The starting design is a 119-residue nanobody with no settled position on its target, a 4'-phosphopantetheinyl transferase domain-containing protein from Umbelopsis. All structures and binding outcomes here are computed predictions, not measurements.

Target sequence: MLLGIGVDIVHLPRIAKILTRRQNNCHLLCRRILSSKEQADFQARFPNAVKSNHTEADPNVVRFLATCWSIKEAMYKAMYPERKLTWKEVTVDRIAGGKPRAILAGQDKSIHTHISVSHDGDYAVAYAVIEKL

Starting nanobody: QVQLQESGGGLVQAGGSLRLSCAASGSISDGSIMGWYRQAPGKLRELVAAIVEEDFPLYADSVKGRFTISRDNAKNTVYLQMNSLKAEDTAVYYCNAYQLELGGLGDYWGQGTQVTVSS

Here is the predicted structure of the unmutated complex.
């Protein structure tokens, strides 16, 4: 049974602006919007990202966070209003071959999520389809 | 709706101290990023300090070691202790709450409180 579908578009400069709006804001943002597993993955991939000496946001960090952001927003829209997801209930991961997947916190194994992400220029778009088998 | 109310501003001599308070009303989450910004006449608003949760502060370089931000989530209040004040600290100080929730962002500002440091 289809539970919902959601789509979200993120303008990468908006994420870059959030990262640079407050000095060292990358760490604050990551702590707020990423699950524990995603924070570990972020730190492993970008070990120096939490320190920025008045430089512009790293484009790779912006892309990583924009991708996570858009997936989680798409998931939220797919479940709203029956379930109001939080940032940490969703973990974005990649399977072999680099395909993104979203893991929803909980033990209901009948819930299946399907994610697709695309990038073009300064935009990322994420689609989420959520079904219950 | 979130409303922010600053208090504690005023006139103080250089080298003196002030403590600003900002009380939040409405449904503001403990996970929001709260902070203080300041704006002097003819200048852009700049970050002074921000805090997420009760123990993860961040400071502008110009105030490190002199200012301390703290937060009491039970009272929905953020504080700015300002020590060793200088004339350059004269500005209107604004409280900010930045809620990052799925499905929406909230960016809330207080009306500001004047801090004037006389030499």
């Amino acid at each position: 049974m289809l539970l919902g579908i959601g789509v979200d578009i993120v303008h990468l400069p908006r994420i870059a602006k959030i990262l640079t709006r407050r000095q060292n804001n990358c760490h604050l943002l990551c702590r707020r919007i990423l699950s524990s597993k995603e924070q570990a993955d972020f730190q492993a991939r970008f070990p120096n990202a939490v320190k920025s000496n008045h430089t512009e946001a790293d484009p790779n960090v912006v892309r990583f966070l924009a991708t996570c952001w858009s997936i989680k927003e798409a998931m939220y829209k797919a479940m709203y209003p029956e379930r109001k997801l939080t940032w940490k209930e969703v973990t974005v991961d990649r399977i072999a071959g680099g395909k993104p997947r979203a893991i929803l916190a909980g033990q209901d194994k009948s819930i299946h999520t399907h994610i697709s992400v695309s990038h073009d220029g300064d935009y990322a778009v994420a689609y989420a389809v959520i079904e219950k088998l | 709706q979130v409303q922010l109310q600053e208090s504690g501003g005023g006139l103080v001599q250089a080298g003196g101290s002030l403590r600003l308070s900002c009380a939040a009303s409405g449904s503001i989450s403990d996970g929001s990023i709260m902070g203080w910004y300041r704006q002097a006449p003819g200048k852009l608003r700049e970050l002074v300090a921000a805090i997420v949760e009760e123990d993860f502060p961040l400071y502008a370089d110009s105030v490190k070691g002199r200012f301390t931000i703290s937060r009491d989530n039970a009272k929905n209040t953020v504080y700015l202790q300002m020590n060793s004040l200088k004339a350059e600290d004269t500005a209107v100080y604004y409280c900010n709450a930045y809620q990052l929730e799925l499905g929406g962002l909230g960016d809330y500002w207080g009306q500001g409180t004047q801090v004037t440091v006389s030499s």

Numbering runs sequentially along each chain, not by an antibody scheme. Each candidate mutates the baseline, the best binder so far, and is compared with it.

## Candidate 1

Gly31, in the binding loop CDR1, has no reliable contacts. Would Gly31Asn likely compromise the binder's hold?

Prediction: Yes, it likely would. The placement stays uncertain, so contacts cannot say why.

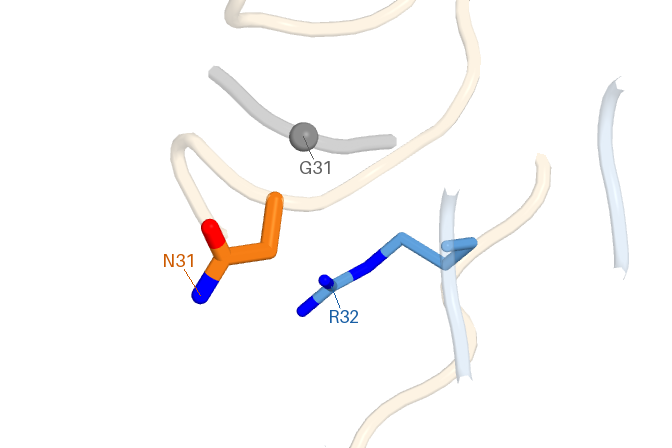
Gly31Asn near target Arg32, with the old side chain gray, the new one orange and target residues blue. Throughout, dashed lines are the polar contacts of just the one model drawn; the text goes by what most predictions agree on, which may be fewer bonds.

## Candidate 2

Leu58, in CDR2, has no established partner. How does Leu58Ser change affinity?

Prediction: Probably lowers it. No clear pose emerges, though losing hydrophobic surface may be the cost.

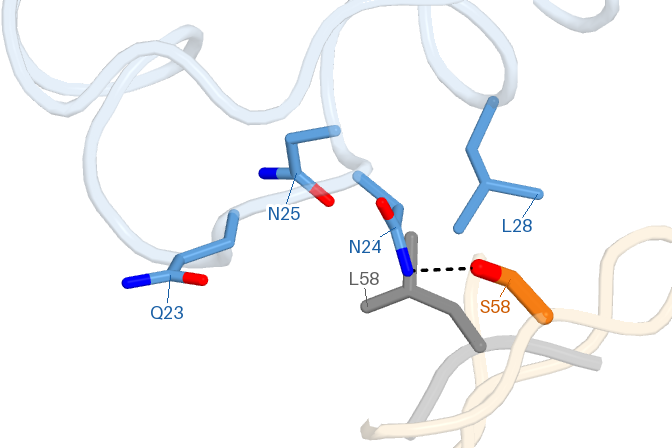
Leu58Ser with target Gln23, Asn24, Asn25 and Leu28.

## Candidate 3

Asn96 begins CDR3, its contacts unresolved. Does the Asn96Arg variant hold on as well as before?

Prediction: No, it is expected to hold less well. The pose remains doubtful, and a long, charged side chain may be hard to accommodate.

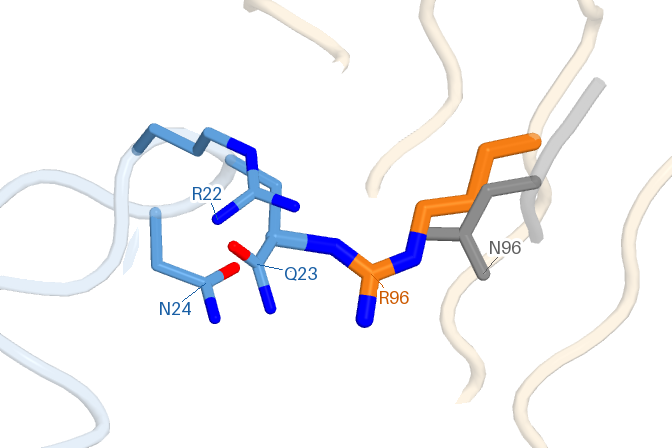
Asn96Arg with target Arg22, Gln23 and Asn24.

## Candidate 4

Gly31Tyr puts an aromatic ring into the still unplaced CDR1. In short, what is the expected effect?

Prediction: Expected to diminish binding. No dependable contact explains the loss.

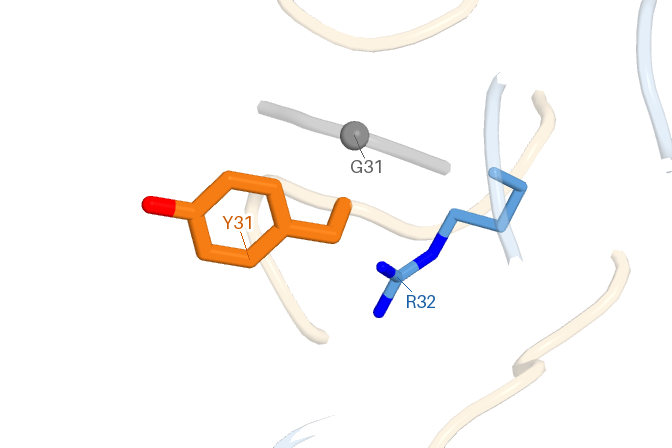
Gly31Tyr with target Arg32.

## Candidate 5

Could Gly31Ala, adding just a methyl group at the same site, give a tighter hold?

Prediction: No, the modelled hold stays similar. The pose is still unsettled, but glycine itself seems dispensable. The starting design remains the baseline.

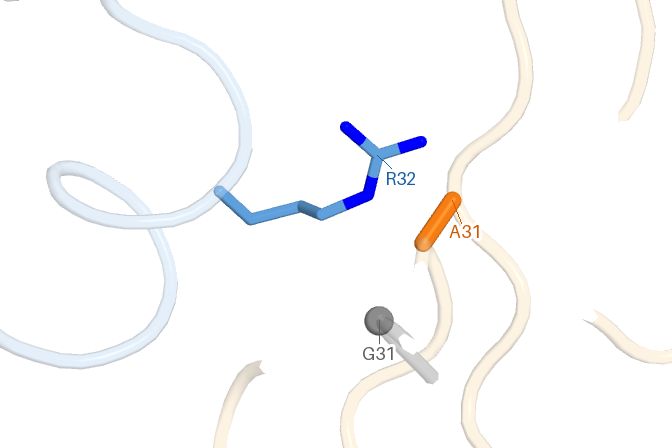
Gly31Ala with target Arg32.

## Candidate 6

Neither Glu53 in CDR2 nor Leu105 in CDR3 has a definite partner. With Glu53Leu+Leu105Arg, is binding increased, decreased or unchanged?

Prediction: Likely decreased. Removing an acid and adding a base may suit this target poorly, but the pose is unclear and neither mutation can be blamed alone.

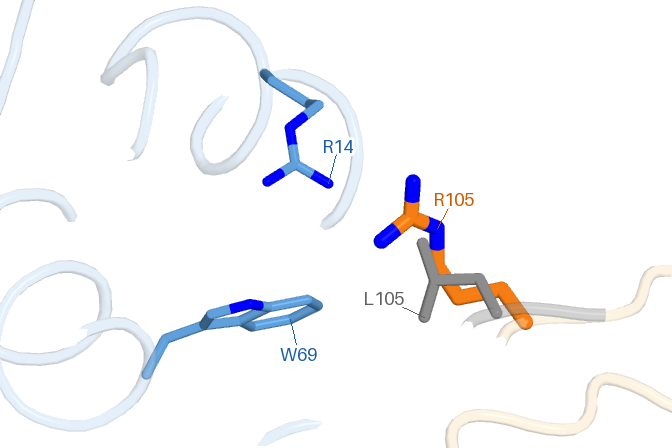
Leu105Arg with target Arg14 and Trp69.

## Candidate 7

Contacts are equally uncertain for Tyr59 in CDR2 and Leu100 in CDR3. Would Tyr59Phe+Leu100Gly compromise the hold?

Prediction: Yes, probably. Glycine may sacrifice packing and loosen the loop, although no trustworthy pose shows this, and tyrosine's lost hydroxyl could also matter.

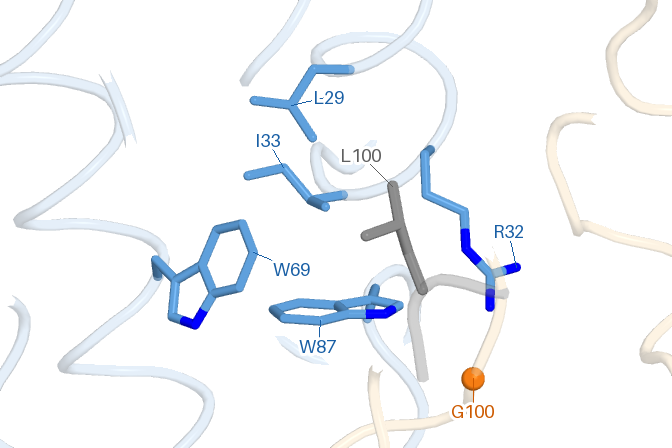
Leu100Gly with target Leu29, Arg32, Ile33, Trp69 and Trp87.

## Candidate 8

Tyr98 and Asp107 lie in CDR3, without assignable contacts. How does Tyr98Pro+Asp107Glu change affinity?

Prediction: Probably lowers it. Proline might distort the loop, but the placement is ambiguous and the two effects cannot be separated.

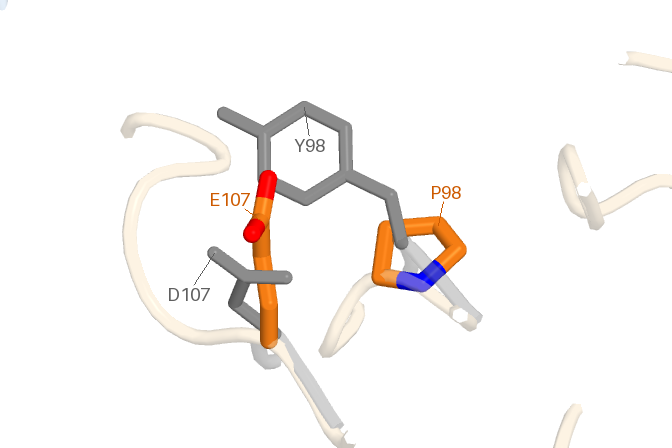
Tyr98Pro+Asp107Glu, with the old binder laid onto the new pose and no target residue close enough to draw.

## Candidate 9

Gly31 in CDR1 still has no known partner. Does the Gly31Trp variant hold on as well as the baseline?

Prediction: No, it probably holds less well. Again there is no firm pose. Like tyrosine, tryptophan may be too bulky here.

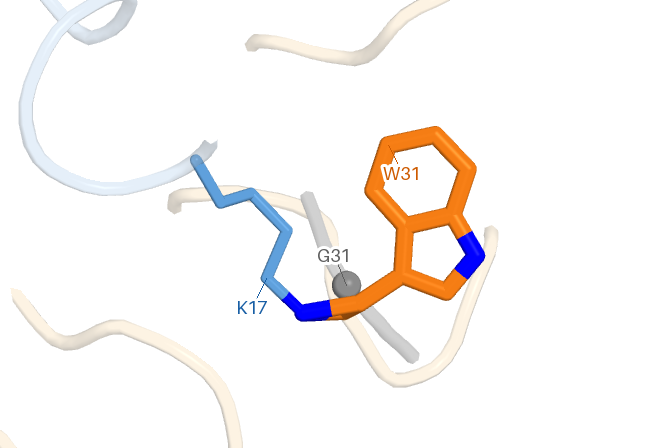
Gly31Trp with target Lys17, the old binder laid onto the new pose.

## Candidate 10

Leu105Met replaces a branched CDR3 side chain, its contacts unknown, with a flexible, unbranched one. What effect should we expect?

Prediction: Expected to enhance binding. The nanobody now takes a well-defined pose, with Met105 against target Trp69. Methionine plausibly fits that aromatic ring better than leucine does. This becomes the baseline.

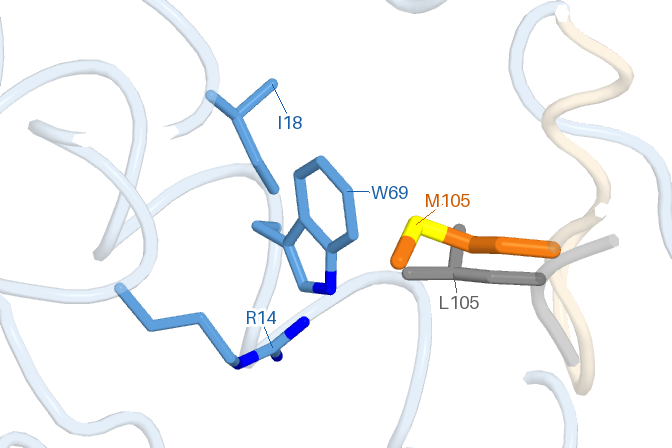
Leu105Met with target Arg14, Ile18 and Trp69.

## Candidate 11

Tyr98 in CDR3 now rests against target Arg21. Could Tyr98His give a tighter hold?

Prediction: No, the computed hold is far looser. The defined pose is lost, perhaps because a smaller, more polar ring packs poorly on this target helix.

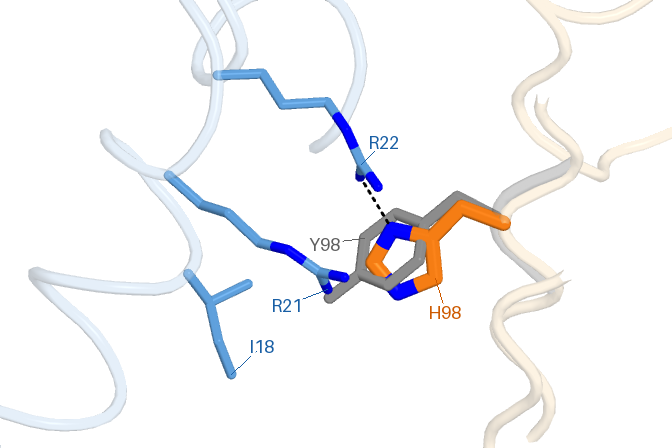
Tyr98His with target Ile18, Arg21 and Arg22.

## Candidate 12

Ala50 in CDR2 touches target Leu28, while Asp107 in CDR3 forms salt bridges with target Arg21 and Arg22. Does Ala50Val+Asp107Asn leave binding increased, decreased or unchanged?

Prediction: Greatly decreased in the model, with no reliable pose. Neutral asparagine cannot keep the salt bridges, and valine may crowd target Leu28. Either could be responsible.

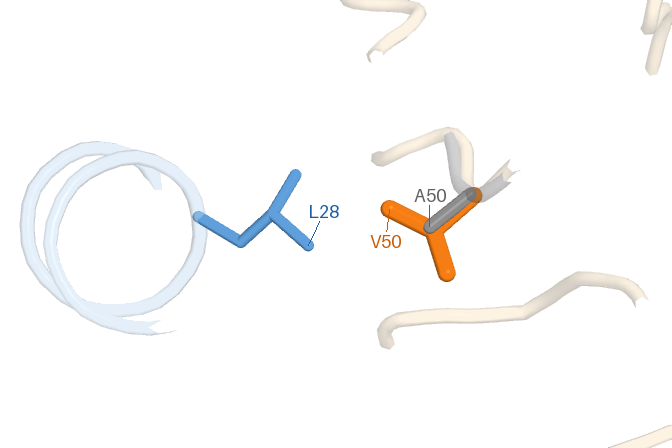
Ala50Val with target Leu28, the variant laid onto the earlier design's pose.

## Candidate 13

Ala50Met+Asp107Glu alters those same contacts, keeping the negative charge while lengthening both side chains. Would it compromise the hold?

Prediction: Yes, probably severely. The placement again becomes uncertain. Keeping the charge is apparently not enough: position 50 may need to stay small, or position 107 may need aspartate's exact reach.

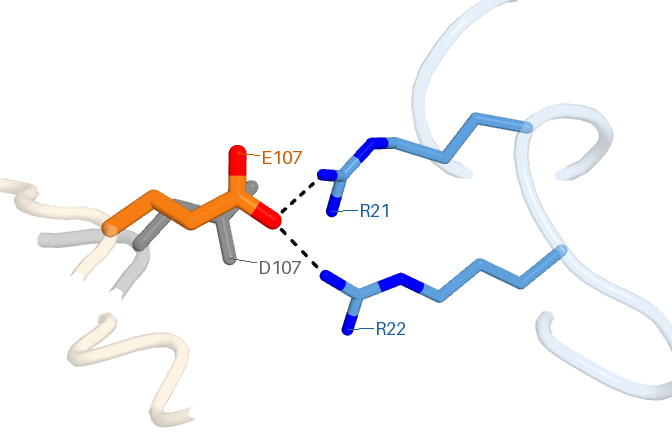
Asp107Glu with target Arg21 and Arg22.

## Candidate 14

Val52 in CDR2 lies against target Leu28 and Arg31, and Tyr98 in CDR3 against target Arg21. How does Val52Leu+Tyr98Leu change affinity?

Prediction: Probably raises it, and both mutations join the baseline. Leu52 meets target Arg31 and Arg32, Leu98 grazes target Ile18, and binder Met105 also reaches Ile18. Meanwhile binder Tyr37 and Asn96 lose hydrogen bonds to target Arg22, and binder Asp55 loses its salt bridge to target Arg31.

Better nonpolar packing may outweigh those polar losses, since even arginine offers a hydrocarbon stem to lean on. Neither leucine can take the credit alone.

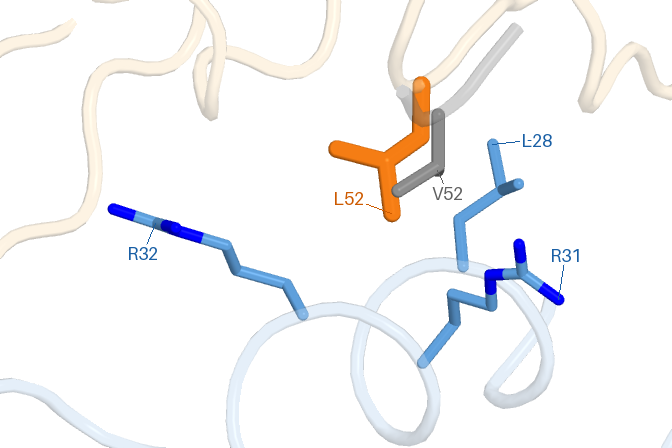
Val52Leu with target Leu28, Arg31 and Arg32.

## Candidate 15

Ile33 in CDR1 sits against target Leu28. Does the Ile33Asn variant hold on as well as before?

Prediction: No, it is expected to hold far less well. No dependable pose remains, likely because a polar amide is a poor substitute in a hydrophobic contact.

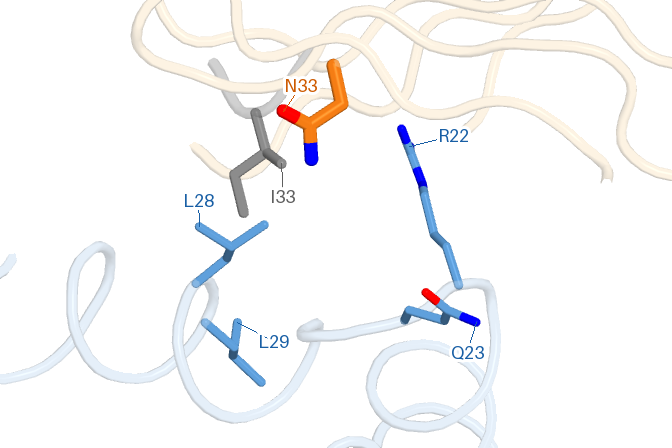
Binder Ile33Asn with target Arg22, Gln23, Leu28 and Leu29.

## Candidate 16

Gly31 in CDR1 now makes a backbone hydrogen bond to target Arg32. Briefly, what is the expected effect of Gly31Lys?

Prediction: Expected to enhance binding, so it is carried forward. Lys31 keeps the hydrogen bond and also lies along target Arg32. Binder Leu58 gains contact with target Arg22, while binder Met105 leaves target Ile18.

Despite the like charges, lysine's slender chain may pack while its amine points away, which short asparagine or a rigid ring could not imitate. The earlier mutations here were made on the starting design, however, so the comparison is imperfect.

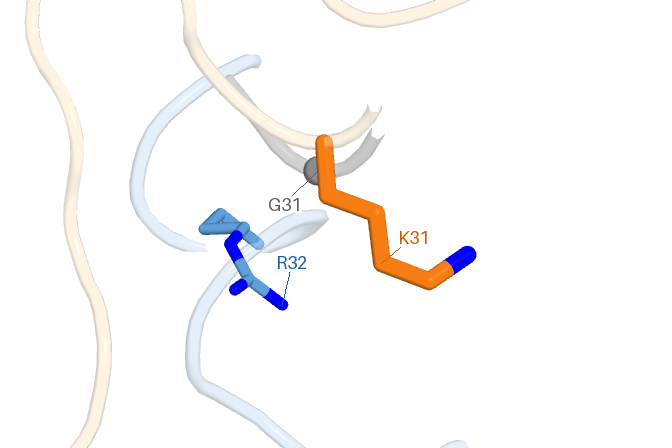
Gly31Lys with target Arg32.

## Candidate 17

Leu58 in CDR2 nestles among target Arg22, Asn25 and Leu28. Could Leu58Val tighten the hold?

Prediction: No, a much looser hold is expected, and the baseline stands. The pose becomes unreliable. Since serine also fares worse, this site seems to need leucine's reach as well as its hydrophobicity.

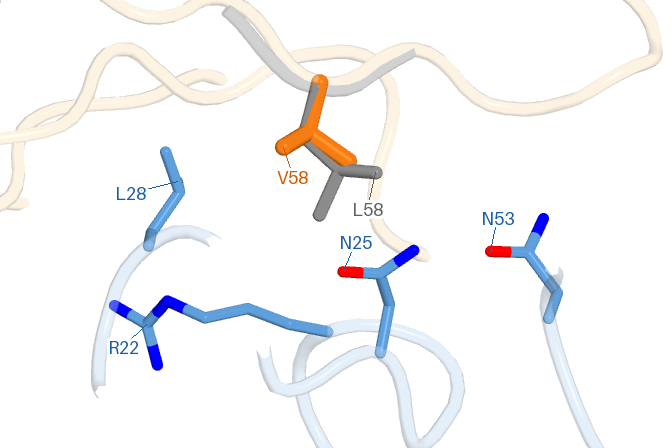
Leu58Val with target Arg22, Asn25, Leu28 and Asn53, the variant laid onto the earlier design's pose.

## What the target wants

The best design is candidate 16, carrying Gly31Lys+Val52Leu+Tyr98Leu+Leu105Met. It is predicted to bind far better than the start, through a confidently modelled interface.

Final sequence: QVQLQESGGGLVQAGGSLRLSCAASGSISDKSIMGWYRQAPGKLRELVAAILEEDFPLYADSVKGRFTISRDNAKNTVYLQMNSLKAEDTAVYYCNALQLELGGMGDYWGQGTQVTVSS

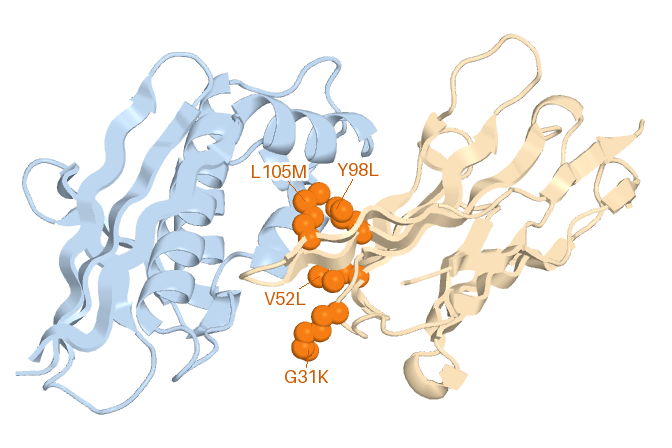
The whole final complex, with the target pale blue, the binder pale orange and side chains that differ from the start as orange spheres.

The predictions favor hydrophobic side chains fitted closely to a largely helical, arginine-rich surface. Binder Ile33, Phe56 and Leu58 surround target Leu28. Binder Leu52 and Lys31 lean on target Arg32, framework Leu47 on target Arg22 and Gln23, and binder Leu98 on target Ile18.

Further along CDR3, Leu100 contacts target Arg32 and Trp69, while Leu102 settles among target Lys72, Glu73, Tyr76 and residues 85 to 87. Methionine is favored over leucine at binder position 105, although it is not among the main final contacts.

Acids complement the arginines, with binder Glu53, Glu101 and Asp107 pairing with target Arg31, Arg32 and Arg21, respectively. Binder Tyr37 and Asn96 hydrogen-bond to target Arg21, and binder positions 31, 100 and 103 add backbone hydrogen bonds. Many of these roles rest on the modelled structure alone.

The predictions favor avoiding asparagine or large aromatics at binder position 31, a polar replacement at 33, shorter side chains at 58, arginine at 96 and histidine at 98. Less certainly, because the mutations come in pairs, they favor keeping Ala50 small and retaining Glu53, Leu100 and Asp107.